The target was an IrrE N-terminal-like domain-containing protein from Oceanobacillus, possibly a single domain of the full protein. Its binding site lay along largely hydrophobic β-strands and an adjoining loop.

Target sequence: MYYSDVEKFVEVLYKQLNIQTPAELSISAIAQALNIEIIYAASVSMRIDNYIVLPNTSQQNIWQCFGHELCHYFFHEGDQRFMHSLFVDLQENQANHFAYHFCIPTFMLDQLHIENVYDILQHFPVEFSFALHRLEMYHNNHFSLYEKTASYLTG

Starting minibinder, 89 residues: SKIEEKFLKIAAIAKDKPPLHYLALAQEFVDAFKDTLDEAEEFLLGVQEEIDNDPSLARKDYGMTYENASDLLDLMLVVIEVARRQQAQ

Computed backbone of the complex, before any changes:
């Protein structure tokens, strides 16, 4: 199947980390392999240099925040503390998009033959709304161009 | 104290700003006390404990909701921890 740039990046990353299944997903293991230091805080998340700050909240929120902040680690040089607010908004939108694919990788969904949101929730520690949005993204990427065109005409 | 005075100045600015500005304000606070991080942390933990025991004090003393005051304090504490780790390198 043809993967987007973010899906390819995530697949290559997990391959380099020798992570193939959802059961192997571990913040501590991934952070250690990437030379990232994790700091737990009461409620906030952020990335400062090689530090990722995560909230002491639910497992699901922590995992989703980790994916969000990891995008900043990989792709967002500079310090948001000193940036124009519009530029910060663009980076946050990109980080949200990255988090969906990092937290619930396409290649793992393919291996598991995922069909509905409850299949995602069974394997990945994420919130229902997060899983539902990811499933919509997954289905959109899985439709052939021909099927997408036919669906447009009927819908 | 100088720490309390600076905190009150930062809080006065923060009450009129959306929370997206809080990280920069937290960094300004911590930069002022790079040589006294332990004392700054102890002060912030004391403020957090006070508003945790009586959330109305966030509005009364700082003009902020409990949630916004807690977020500002949490950001300040995080920036202190990062500063400590960077100083130890």
């Amino acid at each position: 199947m043809y993967y987007s740039d973010v899906e390819k990046f995530v697949e290559v990353l997990y391959k380099q980390l020798n992570i193939q299944t959802p059961a192997e997903l571990s913040i501590s293991a991934i952070a250690q392999a990437l030379n990232i230091e994790i700091i737990y805080a009461a409620s906030v998340s952020m990335r400062i240099d090689n530090y990722i700050v995560l909230p002491n909240t639910s497992q699901q929120n922590i995992w989703q925040c980790f994916g969000h902040e990891l995008c900043h680690y990989f792709f967002h040089e500079g310090d948001q503390r000193f940036m124009h607010s519009l530029f910060v908004d663009l980076q946050e939108n990109q980080a949200n998009h990255f988090a969906y694919h990092f937290c619930i990788p396409t290649f793992m969904l393919d291996q598991l033959h995922i069909e509905n949101v409850y299949d995602i929730l069974q394997h990945f520690p994420v919130e229902f709304s997060f899983a539902l949005h990811r499933l919509e993204m997954y289905h959109n990427n899985h439709f052939s161009l021909y099927e997408k065109t036919a669906s447009y005409l009927t819908g | 104290s100088k720490i309390e005075e600076k905190f009150l100045k930062i809080a006065a600015i923060a009450k009129d700003k959306p929370p997206l500005h809080y990280l920069a304000l937290a960094q300004e606070f911590v930069d002022a006390f790079k040589d006294t991080l332990d004392e700054a942390e102890e002060f912030l933990l004391g403020v957090q404990e006070e508003i945790d025991n009586d959330p109305s004090l966030a509005r009364k003393d700082y003009g902020m909701t409990y949630e916004n005051a807690s977020d500002l304090l949490d950001l300040m504490l995080v920036v202190i921890e990062v500063a400590r780790r960077q100083q130890a390198q």

The target's strands presented Ile39, Met46, Ile48, Tyr51 and Val53, and its loop ran through Ala42, Ser43 and Val44. The binder laid helix 5 across this surface, with helix 2 alongside. All structures and binding effects here were computed rather than measured, and may be mistaken.

The first mutant carried E81F, replacing a helix 5 glutamate that rested against target Ile39. It was predicted to engage the target less tightly than the starting design, which remained the incumbent. The mutant could not be placed reliably on the target, so there were no contacts to explain the loss.

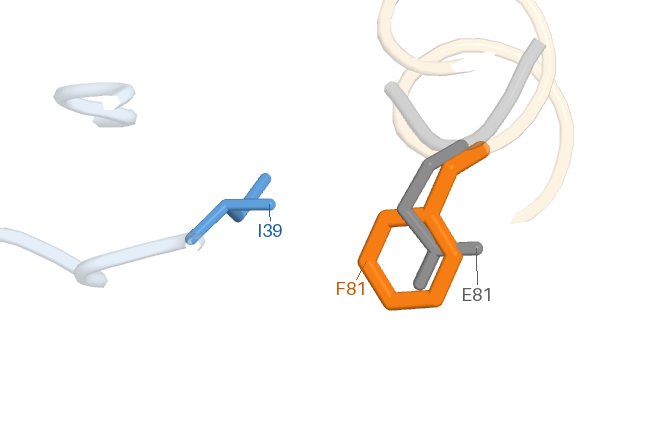
E81F is shown beside target Ile39, with the old side chain gray, the new one orange and target residues blue. The close-ups each come from a single predicted structure, whose polar contacts are dashed; the text counts only contacts that most of the models share.

D74E lengthened a helix 5 aspartate that touched target Ala42 and Val44 and hydrogen-bonded to Ser43 and the loop backbone from Ala42 to Val44. Per the model, it probably enhanced recognition, and it was carried forward. Glu74 gave up the Val44 backbone bond, kept the others and added packing against Ser43. Elsewhere, binder His21 reached target Ser85, binder Asp31 formed a salt bridge with target Arg81, and binder Val79 met target Met46, while binder Glu81 left Ile39. The extra methylene may have let the carboxylate hold the loop while the binder settled more favorably.

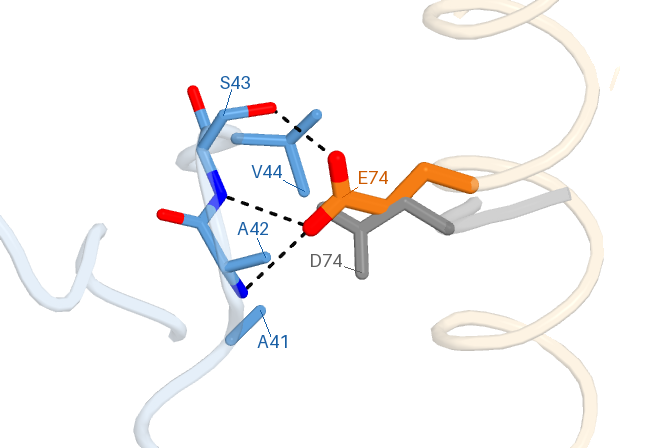
D74E is shown with target Ala41, Ala42, Ser43 and Val44.

On helix 2, A24P replaced an alanine lying against target Gln80 and Arg81. The modelled interface was plausibly more stable, and this mutant became the incumbent. Pro24 touched the same residues, so contacts alone did not explain the gain. Its ring restricts the backbone and may have favored a useful local shape.

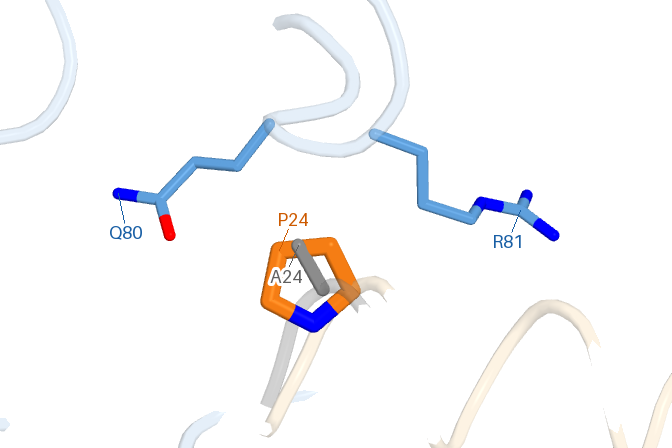
A24P is shown with target Gln80 and Arg81.

P24E then exchanged that proline, still against target Gln80 and Arg81, for glutamate. This mutant underperformed the incumbent in predicted binding. Glu24 kept the packing and hydrogen-bonded to the Arg81 backbone, and binder Leu75 gained contact with target Met46, but binder His21 lost a hydrogen bond to target Asp89. The new bond apparently did not repay the loss of a compact, rigid residue.

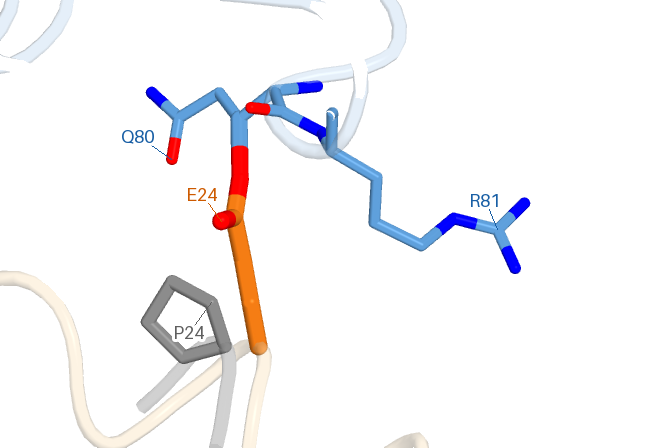
P24E is shown with target Gln80 and Arg81.

The next mutant paired L20D with P24R on helix 2, where Leu20 grazed target Val88, Asp89 and Glu92, and Pro24 met target Gln80 and Arg81. Predicted binding went down. Arg24 kept the proline's partners, but Asp20 sat near the negative charge of target Asp89. Binder His21 also lost packing against target Val88, as did binder Glu74 against target Ser43. Repulsion, removal of the proline or both could have been responsible.

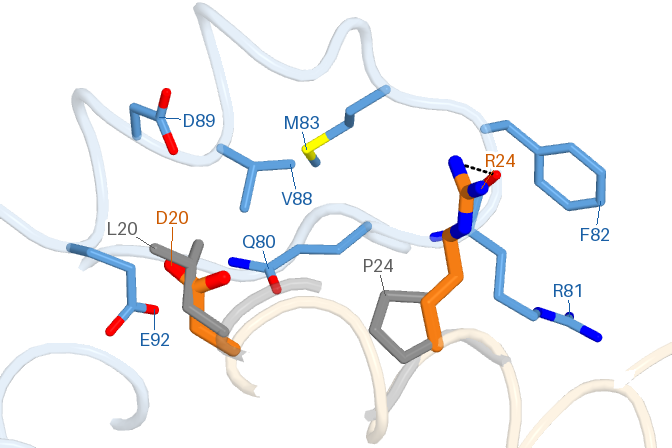
L20D and P24R are shown with target residues including Gln80, Arg81, Val88, Asp89 and Glu92.

E74H and V79W came together on helix 5, replacing the glutamate bonded to the target loop and a valine touching target Met46 and Ile48. The mutant was predicted to engage the target far less tightly than the incumbent. No dependable pose emerged. Histidine may have failed to reproduce the carboxylate's hydrogen bonds, or tryptophan may have crowded the strand, but neither was tested alone.

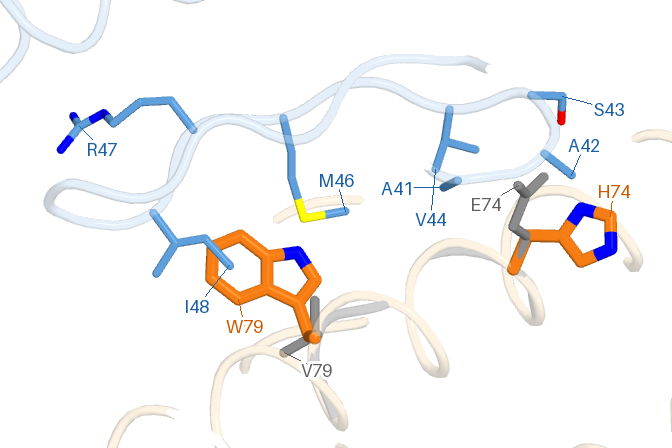
E74H and V79W are laid onto the earlier design's pose, with target Ala41 to Val44 and Met46 to Ile48.

H21F altered a helix 2 histidine that lay against target Ser85 and Val88 and hydrogen-bonded to target Asp89. Per the model, it probably impaired recognition. Phe21 found no lasting contact, and binder Gln27 parted from target Arg81. A phenyl ring cannot make the imidazole's hydrogen bond, which suggested that polarity mattered here.

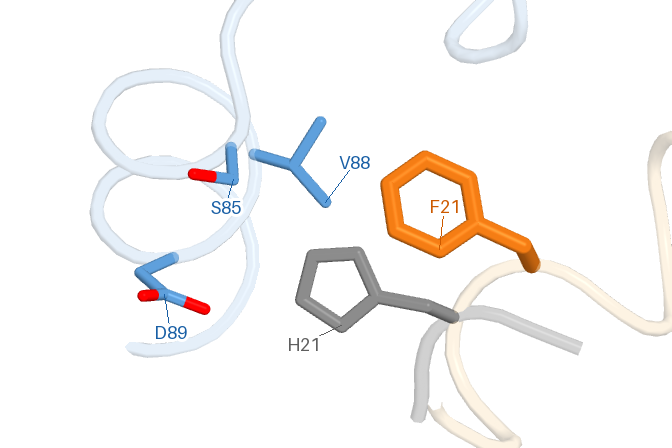
H21F is shown with target Ser85, Val88 and Asp89.

L23Q and L75T replaced leucines on helices 2 and 5 that touched target Met46 and Val44, respectively. The computed interface was plausibly far more stable, and both substitutions were kept. Gln23 still lay against Met46 but also hydrogen-bonded to the backbone of target Arg47. Thr75 now met Met46, while binder Val79 lost that contact. Satisfying a strand's backbone polar group without sacrificing packing was an attractive explanation, although the credit could not be divided between the substitutions.

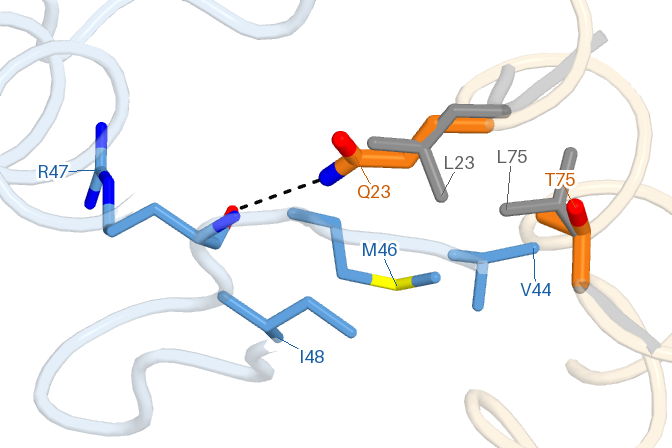
L23Q and L75T are shown with target Val44, Met46, Arg47 and Ile48.

Near the end of helix 5, R85Y replaced an arginine lying across target Ile39 and Tyr51. This mutant fell short of the incumbent in modelled binding. Tyr85 kept both partners, and packing appeared elsewhere against target Val44, Met46 and Tyr51, so the contacts gave no clear reason. Arginine's flexibility or charge may have suited the position better than a ring.

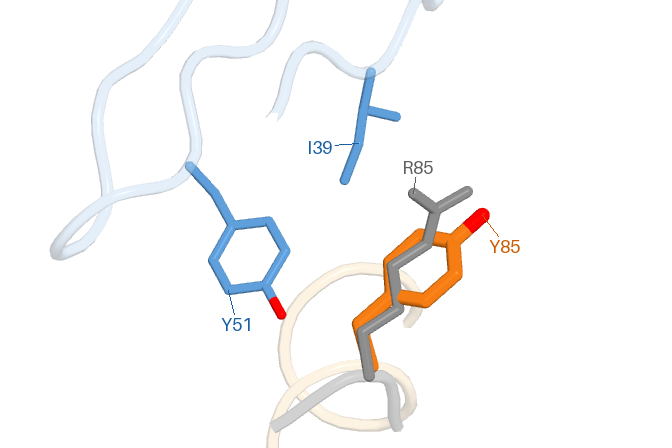
R85Y is shown with target Ile39 and Tyr51.

Q86R changed the neighboring binder glutamine, which hydrogen-bonded to target Asp49. Expected binding dropped. Arg86 formed a salt bridge with Asp49 and leaned on target Tyr51, neither of which looked harmful. Perhaps the cost of desolvating and ordering a long charged side chain outweighed them.

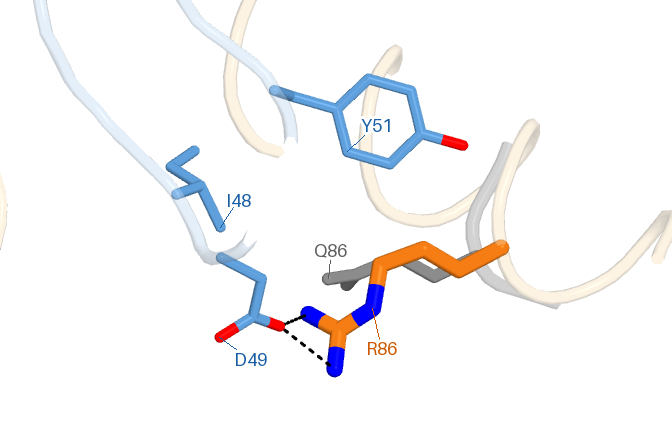
Q86R is shown with target Ile48, Asp49 and Tyr51.

Q23K replaced the helix 2 glutamine that touched target Met46 and bonded to the Arg47 backbone. The mutant was predicted to engage the target about as tightly as the incumbent, so Gln23 stayed. Lys23 preserved both interactions, while binder Val79 and Gln86 added packing against target Met46 and Tyr51, respectively. A flexible chain ending in a hydrogen-bond donor seemed sufficient, whether charged or neutral.

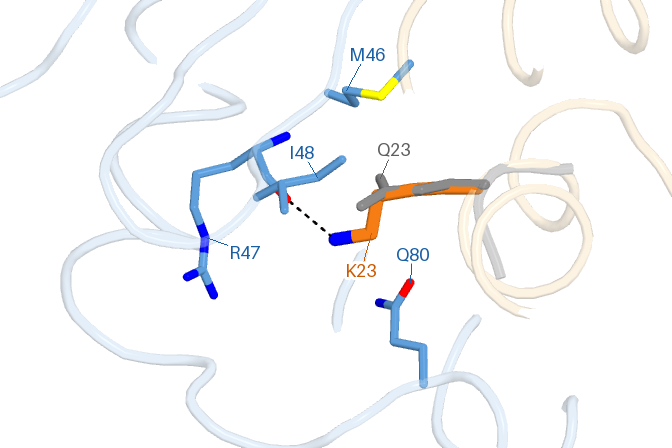
Q23K is shown with target Met46, Arg47, Ile48 and Gln80.

V82L enlarged a helix 5 valine seated against target Ile48 and Tyr51. In the model, recognition probably suffered. Leu82 kept those partners and reached target Val53, and further packing appeared elsewhere, leaving the loss unexplained by contacts. Leucine branches farther from the backbone than valine, and that shape may have fitted the strands less comfortably.

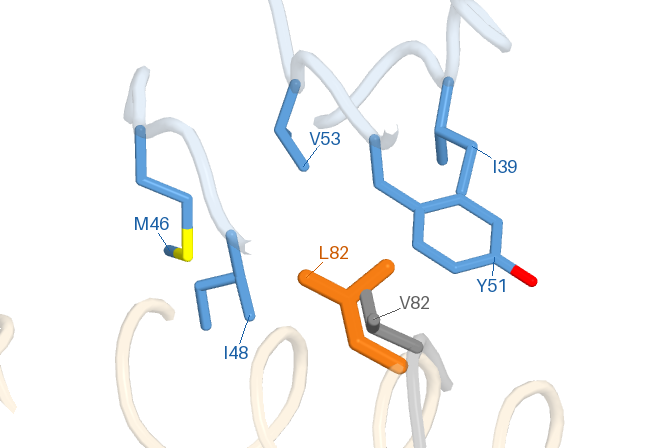
V82L is shown with target Ile39, Met46, Ile48, Tyr51 and Val53.

Early in helix 5, D71I replaced an aspartate that only brushed target Ser43 and Val44. The predicted interface was plausibly more stable, and the mutant became the incumbent. Ile71 itself scarcely reached Val44, so new packing was an unlikely cause. Removing a poorly partnered negative charge near binder Glu74 may have helped instead.

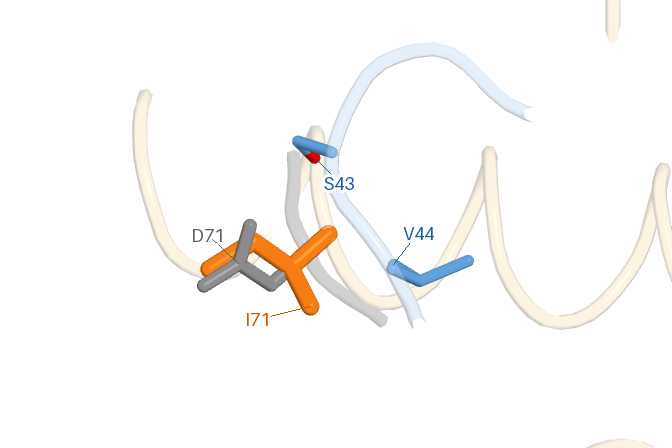
D71I is shown with target Ser43 and Val44.

I71R put arginine in place of that isoleucine at the fringe of target Val44. The mutant roughly matched the incumbent in computed binding, and Ile71 was retained. Arg71 and binder Val78 now lay against Val44, and binder Gln27 met target Ile48, while binder Thr75 left target Met46. That such different side chains served alike supported the idea that losing the aspartate was what mattered.

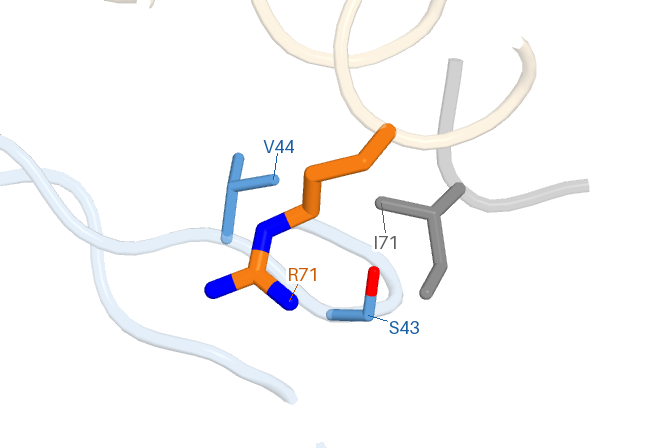
I71R is shown with target Ser43 and Val44.

V78L and R85F were combined on helix 5, where Val78 touched target Met46 and Val53, and Arg85 touched target Ile39 and Tyr51. Predicted binding fell steeply. Both new residues kept the old partners, and Leu78 also reached target Ala41 and Val44. Extra bulk at the center of the interface may have seated the helix poorly, and the ring at 85 echoed R85Y, but their shares could not be separated.

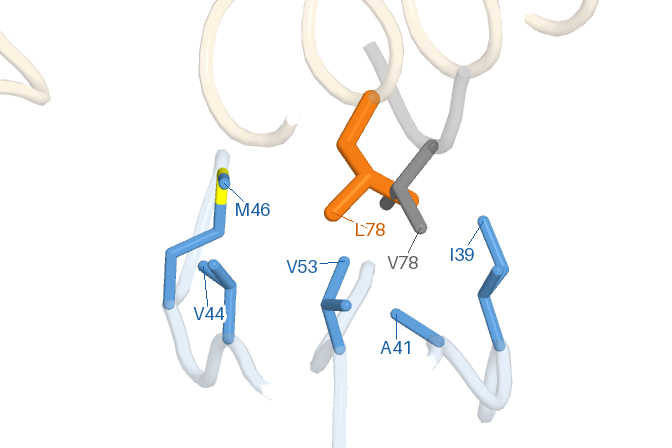
V78L is shown with target Ile39, Ala41, Val44, Met46 and Val53.

V82I added a carbon to the binder valine against target Ile48 and Tyr51. This mutant was expected to hold the target about as tightly as the incumbent, and Val82 stayed. Ile82 kept the same partners, and binder Gln27 gained contact with Ile48. Unlike leucine, isoleucine shares valine's β-branch, which may explain why it was tolerated.

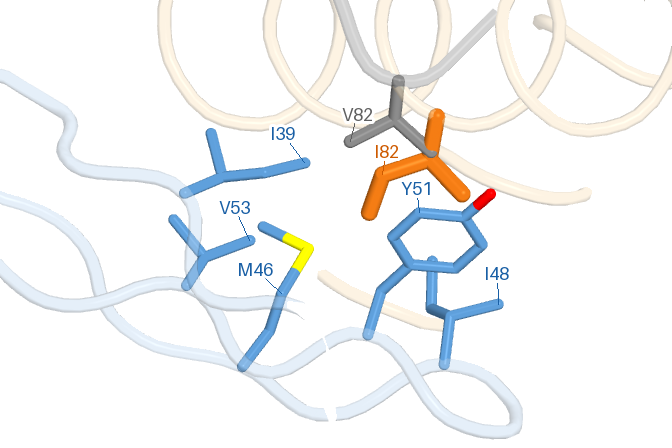
V82I is shown with target Ile39, Met46, Ile48, Tyr51 and Val53.

Q23Y swapped tyrosine for the binder glutamine that lay on target Met46 and bonded to the Arg47 backbone. Per the model, it probably impaired recognition. Tyr23 rested on target Met46 and Ile48 but lacked the backbone hydrogen bond, which was apparently worth more than the added hydrophobic contact.

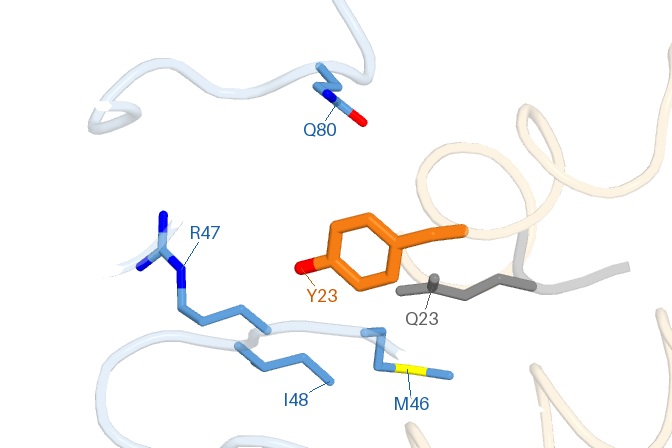
Q23Y is shown with target Met46, Arg47, Ile48 and Gln80.

The best design of the series carried L23Q, A24P, D71I, D74E and L75T. It was predicted to bind far better than the start, with a confidently modelled interface.

Final sequence: SKIEEKFLKIAAIAKDKPPLHYQPLAQEFVDAFKDTLDEAEEFLLGVQEEIDNDPSLARKDYGMTYENASILLETMLVVIEVARRQQAQ

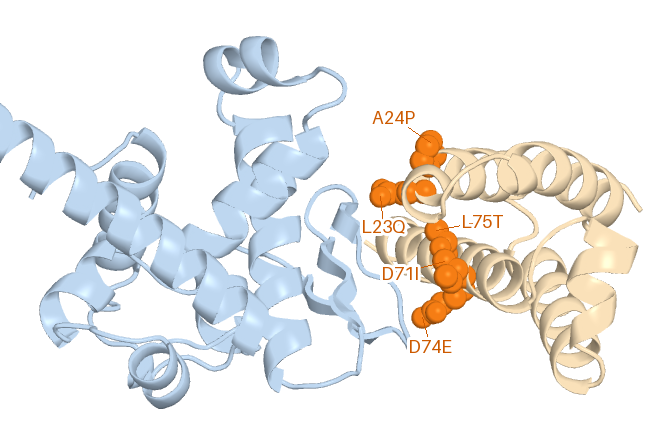
The final complex is shown with the target pale blue, the binder pale orange and side chains that differ from the start as orange spheres.

The predictions favored a binder that combined compact packing with hydrogen bonds to the target's backbone. Binder Glu74 held the target loop at Ala42 and Ser43, while glutamine or lysine at binder position 23 lay on target Met46 and bonded to the Arg47 backbone. Along helix 5, the β-branched Thr75, Val78, Val79 and Val82 covered target Met46, Ile48, Tyr51 and Val53, with isoleucine also acceptable at 82. Binder Arg85, Gln86 and Gln89 completed the edge around target Ile39, Asp49 and Tyr51. Elsewhere in the binder, the models preferred histidine at 21, proline at 24, and isoleucine or arginine over aspartate at 71.

They disfavored phenylalanine at binder positions 21 and 81, tyrosine at 23 and 85, leucine at 82 and arginine at 86. Extra bulk at 78 or 79, histidine at 74 and an acid near target Asp89 were also suspect, though each was tested only in a pair. Side chains that fitted the strands and satisfied backbone polar groups generally fared better in the predictions than those that merely touched more of the target.